Interviewer: How does a nanobody grip a patch where greasy helical side chains lie among charged ones, with loops alongside? Our target is a response regulatory domain-containing protein.

Target sequence: MKSVLLIEDDKLISSLVRFRLNKEGYHVTTVEDGIQGLDAIENGHHDLIITDVMIPYKNGIEIINHSKKINPKIPVIVLSSLGEEEATVIKAFEMGASDFIPKPFNPNELSVRVNRLLRH

Starting nanobody: EVQLVESGGGLVQPGRSLTLSCAASGSISSSVLSGWYRQAPGKQRELVAAIMDDDTDYADSVKGRFTISRDNAKNSIYLQMNSLRPEDTALYYCARVDYGRPPKIYWGQGTQVTVSS

Backbone model:
């Protein structure tokens, strides 16, 4: 069973991700800030990471950097808010983000991108 | 324009029950994410419960006491609140996520729940 780490402080978004991905047979671990996110990356085993760009304490770019140091092949999807600066999105891709999804997002779009990155 | 109207709040004694209702001005689809939030004086707003399709999620502080449900025929979602405690005192809001383009979150005006002797 594939494992997904979600780093997101918005509980409604977290519920959406869990509802959809659990139904598709993924296990979702949720943390609410960047410090918890880095800890989960260092101490857990996940097949895919979904992270908000704007999370407390550490941003999503720092999450990408740390995750790639530990596992260079791990796919990372970045969730971005409307109005997110273009430079931040470009930087996320330069650091190795696999995809991005603007918030709020369609559950079907999330599913397609996760399935593609996990080769289902 | 979607409007959400909450009702069912009030003053109750600890240990009693209330049912909150949230009526929508349009159809509520089972595939639309909906939820209840609450905000107590001096505290941050918190998600209490969420529902999409048949899936539900709850804040740890209300698990086993609160139940969210949906009635599509009445364009409504509900929050059954059992075993109420003083710490449940808050302004309760419903929310609905519309996945149109652009996506939008709609909020109700809120209904007050006060749990006091």
């Amino acid at each position: 069973m594939k494992s997904v780490l979600l780093i997101e402080d918005d509980k409604l978004i977290s519920s959406l991700v869990r509802f959809r991905l659990n139904k598709e047979g993924y296990h979702v671990t949720t943390v609410e800030d960047g410090i918890q996110g880095l800890d989960a990356i260092e101490n857990g085993h996940h097949d895919l990471i979904i992270t908000d760009v704007m999370i407390p304490y550490k941003n999503g770019i720092e999450i990408i950097n740390h995750s790639k140091k530990i596992n260079p092949k791990i796919p990372v999807i970045v969730l971005s808010s409307l109005g997110e600066e273009e430079a931040t999105v470009i930087k996320a891709f330069e650091m190795g983000a696999s995809d991005f999804i603007p918030k709020p997002f369609n559950p079907n779009e999330l599913s397609v991108r996760v399935n593609r990155l996990l080769r289902h | 324009e979607v409007q959400l109207v909450e009702s069912g709040g009030g003053l109750v004694q600890p240990g009693r029950s209330l049912t909150l209702s949230c009526a929508a001005s349009g159809s509520i689809s089972s595939s639309v994410l909906s939820g209840w939030y609450r905000q107590a004086p001096g505290k941050q707003r918190e998600l209490v419960a969420a529902i999409m399709d048949d899936d539900t999620d709850y804040a740890d502080s209300v698990k086993g006491r609160f139940t969210i449900s949906r009635d599509n025929a009445k364009n409504s979602i509900y929050l059954q609140m059992n075993s109420l405690r003083p710490e449940d005192t808050a302004l309760y809001y419903c929310a609905r996520v519309d996945y149109g383009r652009p996506p939008k979150i709609y909020w109700g005006q809120g209904t007050q729940v006060t749990v006091s002797s």

Designer: It has to cover nonpolar surface without stranding charges. All structures and binding outcomes here are computed, not measured. Numbering is sequential along each chain, and substitutions are always in the binder.

Interviewer: With glutamine in place of Asp53, in CDR2, is binding tightened or loosened?

Designer: Loosened, the prediction says. Aspartate forms a salt bridge with target Lys23, which neutral glutamine cannot do. That may be the cost, but the mutant has no reliable pose.

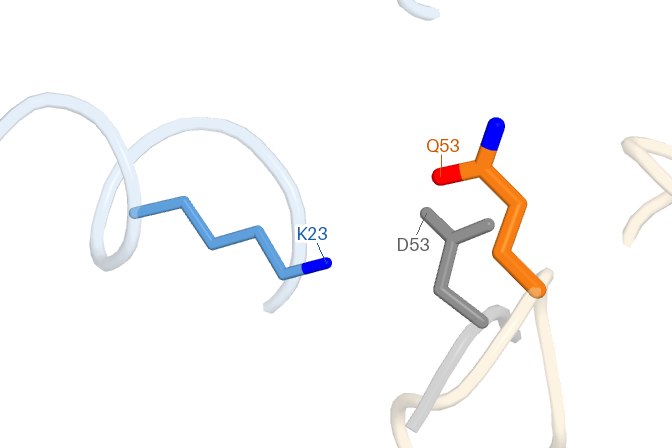
Glutamine in place of Asp53 near target Lys23, with the old side chain gray, the new one orange and target residues blue. Only one of the repeated predictions is pictured each time, with dashes for its possible hydrogen bonds; only those that persist from model to model count as bonds in the text.

Interviewer: Does the mutant with tyrosine in place of Asp55 lose affinity?

Designer: Yes, predicted affinity falls. This CDR2 aspartate lies against target Phe19 and pairs with Lys23. Tyrosine's placement is uncertain, though it removes the charge and adds bulk.

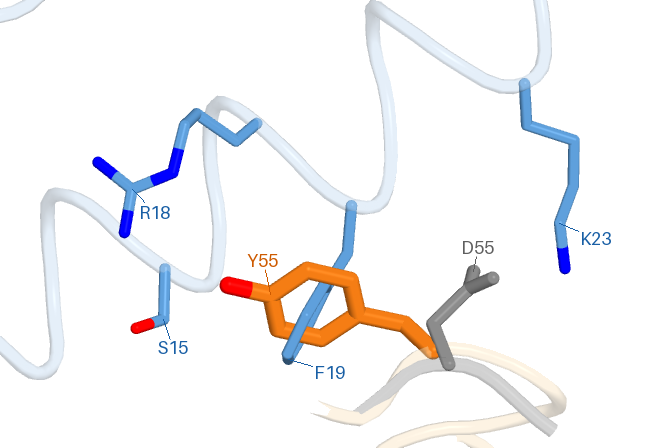
Tyrosine in place of Asp55, laid onto the earlier pose, with target Ser15, Arg18, Phe19 and Lys23.

Interviewer: Which way does binding move with methionine in place of Ile51 and phenylalanine in place of Met52?

Designer: Downward, as modelled. In CDR2, Ile51 only grazes target Phe19, while Met52 rests on target Leu16 and Phe19. A rigid ring may fit less readily than flexible methionine, but no dependable pose emerges, and either substitution could be responsible.

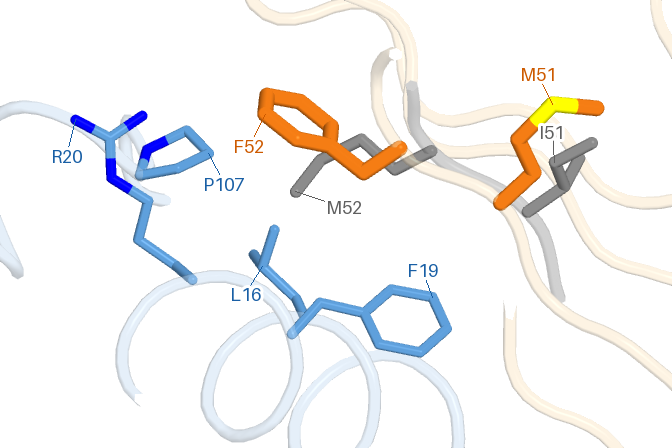
Methionine in place of Ile51 and phenylalanine in place of Met52, with target Leu16, Phe19, Arg20 and Pro107.

Interviewer: Does phenylalanine in place of Tyr99, in CDR3, tighten or loosen binding?

Designer: It tightens predicted binding, making this the running best. Tyrosine meets target Phe105 and Pro107; phenylalanine keeps both and adds Leu16 and Asn106. Without the hydroxyl, the ring probably settles more easily between helix and loop.

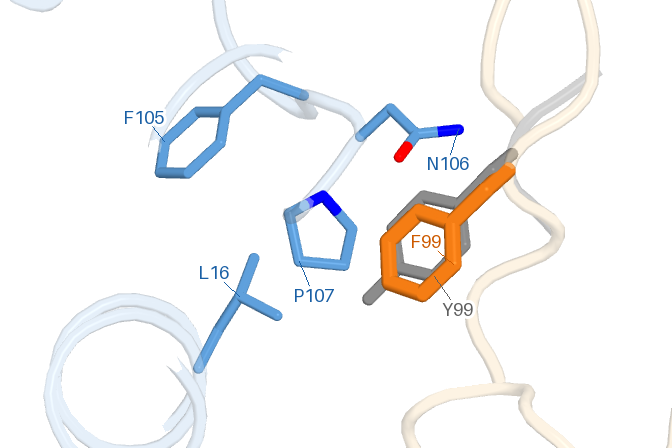
Phenylalanine in place of Tyr99, with target Leu16, Phe105, Asn106 and Pro107.

Interviewer: Is affinity lost with isoleucine in place of Leu33, in CDR1?

Designer: No, computed affinity rises, and the substitution is kept. Isoleucine retains leucine's contacts with target Leu12, Leu16 and Phe19 and adds Ser15. Binder Tyr37 gains a hydrogen bond to target Asp10, while binder Ala50 eases off target Phe19. Branching nearer the backbone seems to suit this helix.

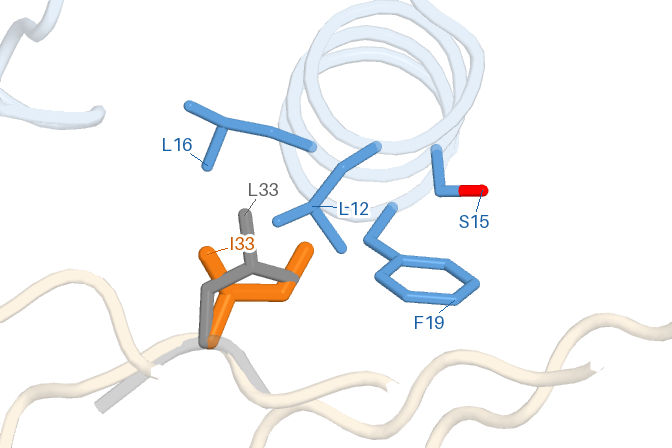
Isoleucine in place of Leu33, with target Leu12, Ser15, Leu16 and Phe19.

Interviewer: In which direction does binding go with alanine in place of Pro103 and leucine in place of Ile105?

Designer: Upward in the prediction, so both CDR3 substitutions carry forward. Alanine, like proline, contacts target Pro104 and Phe105. Leucine brushes target Pro104 where isoleucine has no lasting contact, and binder Val97 now meets that proline too. The loop may sit better, but neither substitution can take sole credit.

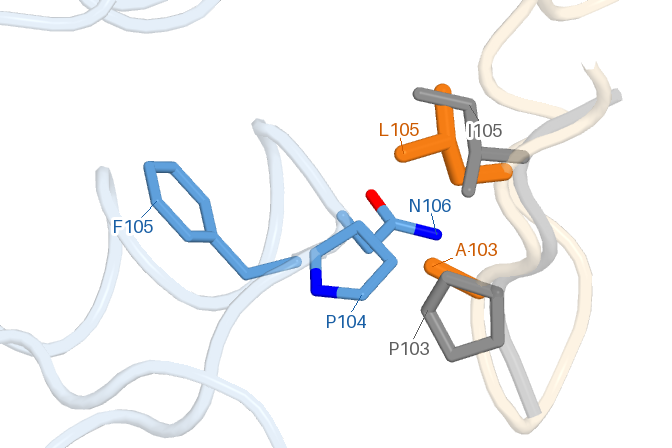
Alanine in place of Pro103 and leucine in place of Ile105, with target Pro104, Phe105 and Asn106.

Interviewer: With leucine back in place of Ile33, is binding tighter or looser?

Designer: Looser, as computed. Contact with target Ser15 goes, as does binder Val97's with target Pro104. Binder Asp53 gains a salt bridge to target Lys23, apparently too little to compensate.

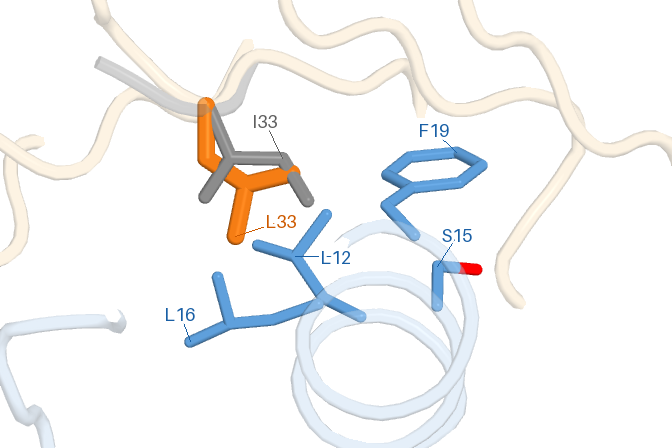
Leucine in place of Ile33, with target Leu12, Ser15, Leu16 and Phe19.

Interviewer: Does affinity drop with threonine in place of Ser34 and serine in place of Asp55?

Designer: Yes, a drop is predicted. Either residue at CDR1 position 34 merely skims target Leu12. Serine at 55 stays against target Phe19 but loses the salt bridge to Lys23, the likelier cause, though the pair leaves that unproven.

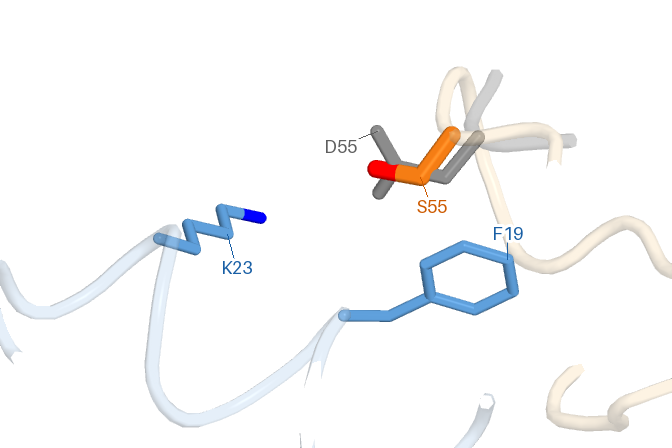
Serine in place of Asp55, with target Phe19 and Lys23.

Interviewer: Which way does tryptophan in place of Ala103 send binding?

Designer: Steeply downward, by prediction. Alanine touches target Pro104 and Phe105, whereas tryptophan keeps only Pro104, and binder Phe99 loses its backbone hydrogen bond to target Asn106. The large ring plausibly pushes CDR3 out of position.

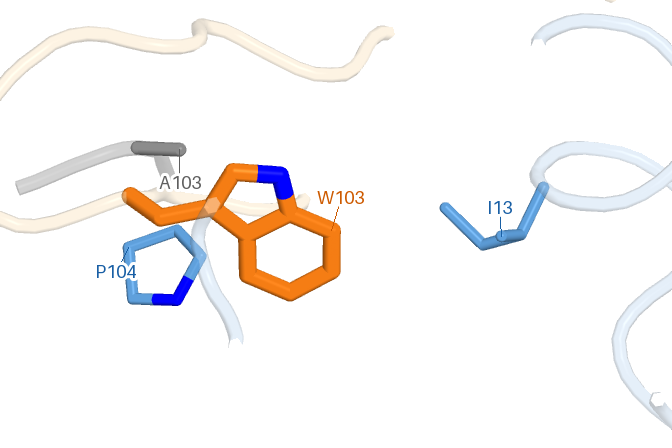
Tryptophan in place of Ala103, the old binder laid onto the new pose, with target Ile13 and Pro104.

Interviewer: Is binding tightened or loosened by threonine in place of Gly35, in CDR1?

Designer: Loosened, in the model. Glycine hardly reaches target Leu12. Threonine presses against it, as binder Val97 now does, but binder Ile33 loses target Leu12 and Ser15, and binder Tyr37 loses its bond to target Asp10. Filling this space seems to displace useful neighbours.

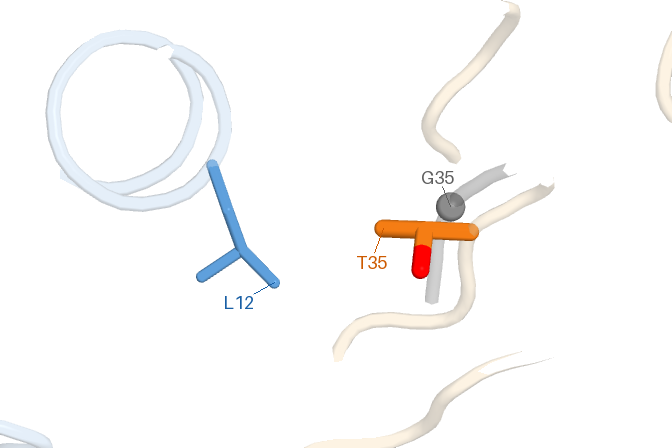
Threonine in place of Gly35, with target Leu12.

Interviewer: Does the mutant with serine in place of Val32 lose affinity?

Designer: No, it gains predicted affinity and becomes the running best. Neither residue at this CDR1 position touches the target consistently, so the contacts do not explain the gain.

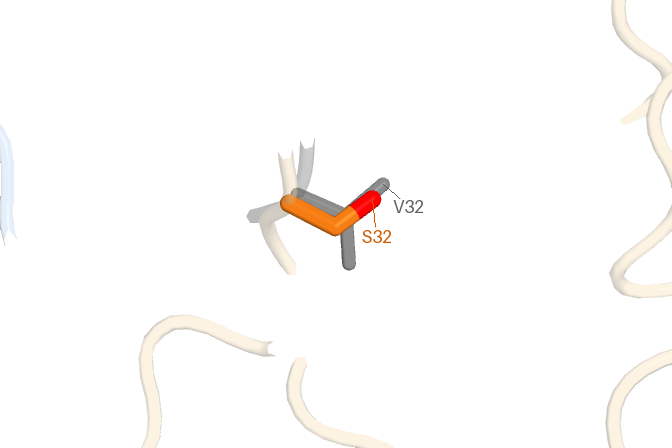
Serine in place of Val32, with no target residue close enough to draw.

Interviewer: On this background, where does binding go with leucine in place of Ile33?

Designer: Downward again, as predicted. Leucine keeps target Leu12, Leu16 and Phe19 but misses Ser15. Binder Ala50 regains target Phe19, seemingly without making up the difference.

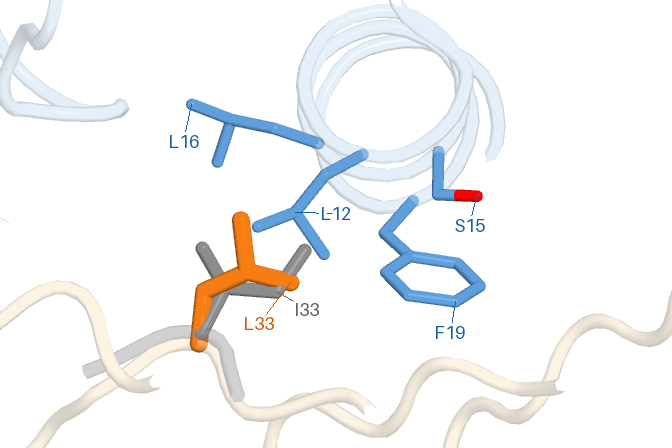
Leucine in place of Ile33, with target Leu12, Ser15, Leu16 and Phe19.

Interviewer: With leucine in place of Phe99, is the grip tighter or looser?

Designer: Far looser, the prediction says. Leucine still meets target Asn106 and Pro107, but loses Leu16 and the backbone hydrogen bond to Asn106. Spanning helix and loop probably takes the ring's reach.

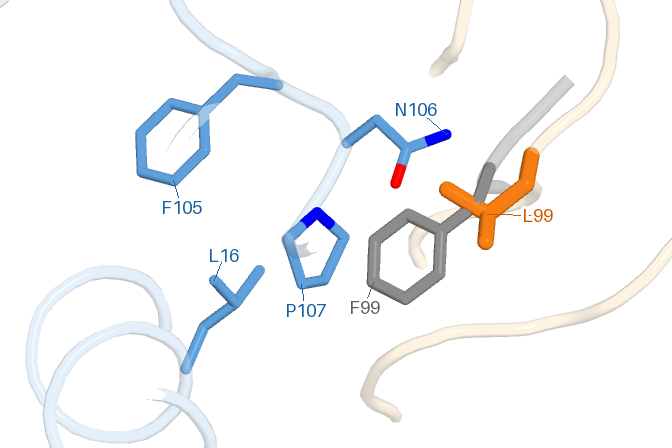
Leucine in place of Phe99, with target Leu16, Phe105, Asn106 and Pro107.

Interviewer: Does isoleucine in place of Ala103 cost affinity?

Designer: Yes, modelled affinity falls. Alanine here contacts target Phe105; isoleucine adds Pro104 and Asn106, and binder Phe99 picks up target Phe105. Yet binder Tyr37 loses target Asp10 and Leu12, suggesting that bulk here shifts the framework away.

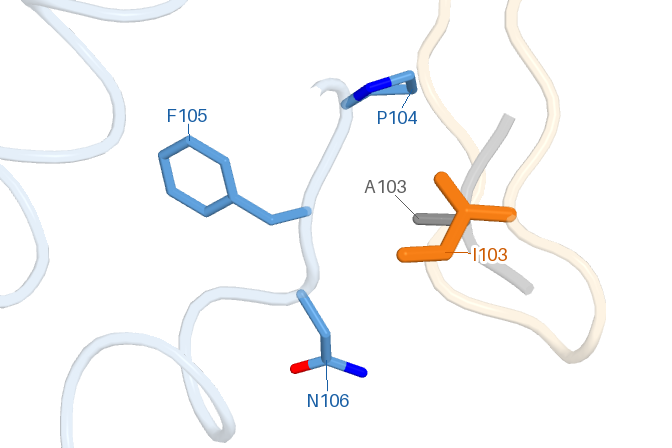
Isoleucine in place of Ala103, with target Pro104, Phe105 and Asn106.

Interviewer: What is the direction of any change with methionine in place of Ala50 and phenylalanine in place of Thr56?

Designer: Sharply downward for predicted binding. In CDR2, Ala50 lightly touches target Leu12, Ser15 and Phe19, and Thr56 grazes that same Phe19. Larger side chains might crowd the helix, but the pose is unreliable and neither substitution can be singled out.

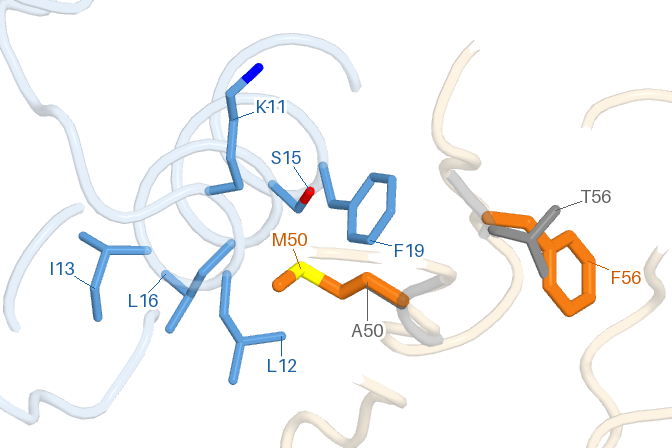
Methionine in place of Ala50 and phenylalanine in place of Thr56, laid onto the earlier pose, with target residues including Leu12, Ser15 and Phe19.

Interviewer: Does phenylalanine in place of Ile33 tighten or loosen binding?

Designer: It loosens computed binding, although both residues contact target Leu12, Ser15, Leu16 and Phe19. In the binder's framework, Tyr37 switches its hydrogen bond from target Asp10 to Ser15, and Leu47 loses target Lys11 and Leu12. The ring may change how the helix sits.

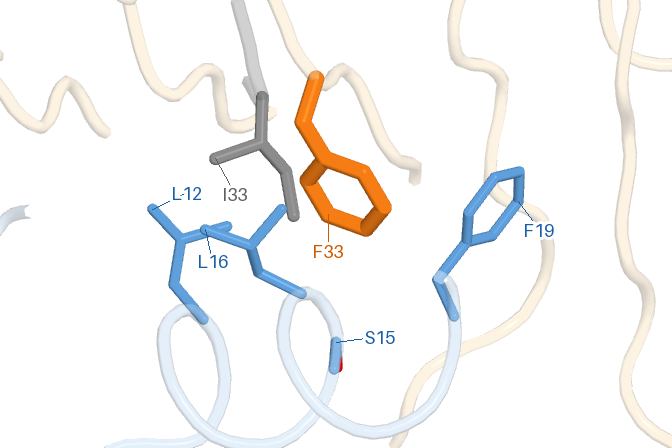
Phenylalanine in place of Ile33, with target Leu12, Ser15, Leu16 and Phe19.

Interviewer: Which design is best overall?

Designer: The one carrying Ser32, Ile33, Phe99, Ala103 and Leu105. It is predicted to bind far better than the start, with a confidently modelled interface.

Its sequence: EVQLVESGGGLVQPGRSLTLSCAASGSISSSSISGWYRQAPGKQRELVAAIMDDDTDYADSVKGRFTISRDNAKNSIYLQMNSLRPEDTALYYCARVDFGRPAKLYWGQGTQVTVSS

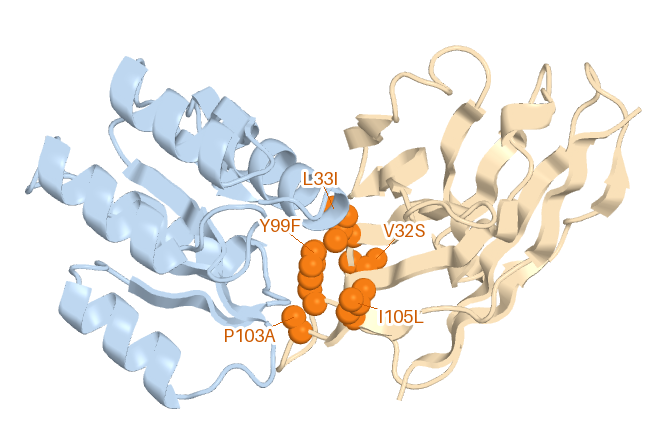
The final complex, target pale blue and binder pale orange, with side chains that differ from the start as orange spheres.

Interviewer: So what does this target want from a binder?

Designer: The predictions favor isoleucine at binder position 33, against target Leu12, Ser15, Leu16 and Phe19, and phenylalanine at binder position 99, reaching from target Leu16 to Asn106 and Pro107. Framework Tyr37 and Leu47 support that core around target Leu12, while binder Met52 covers target Phe19 and binder Val97 meets target Pro104.

They also favor an acidic CDR2, where Asp55 pairs with target Lys23 and Asp57 with target Arg18. Binder Asp53 fares better than glutamine, though its salt bridge comes and goes. Finally, they favor keeping binder Gly35 and Ala103 small, and disfavor enlarging positions 50 and 56 together. Added bulk can win local contacts while costing others across the interface.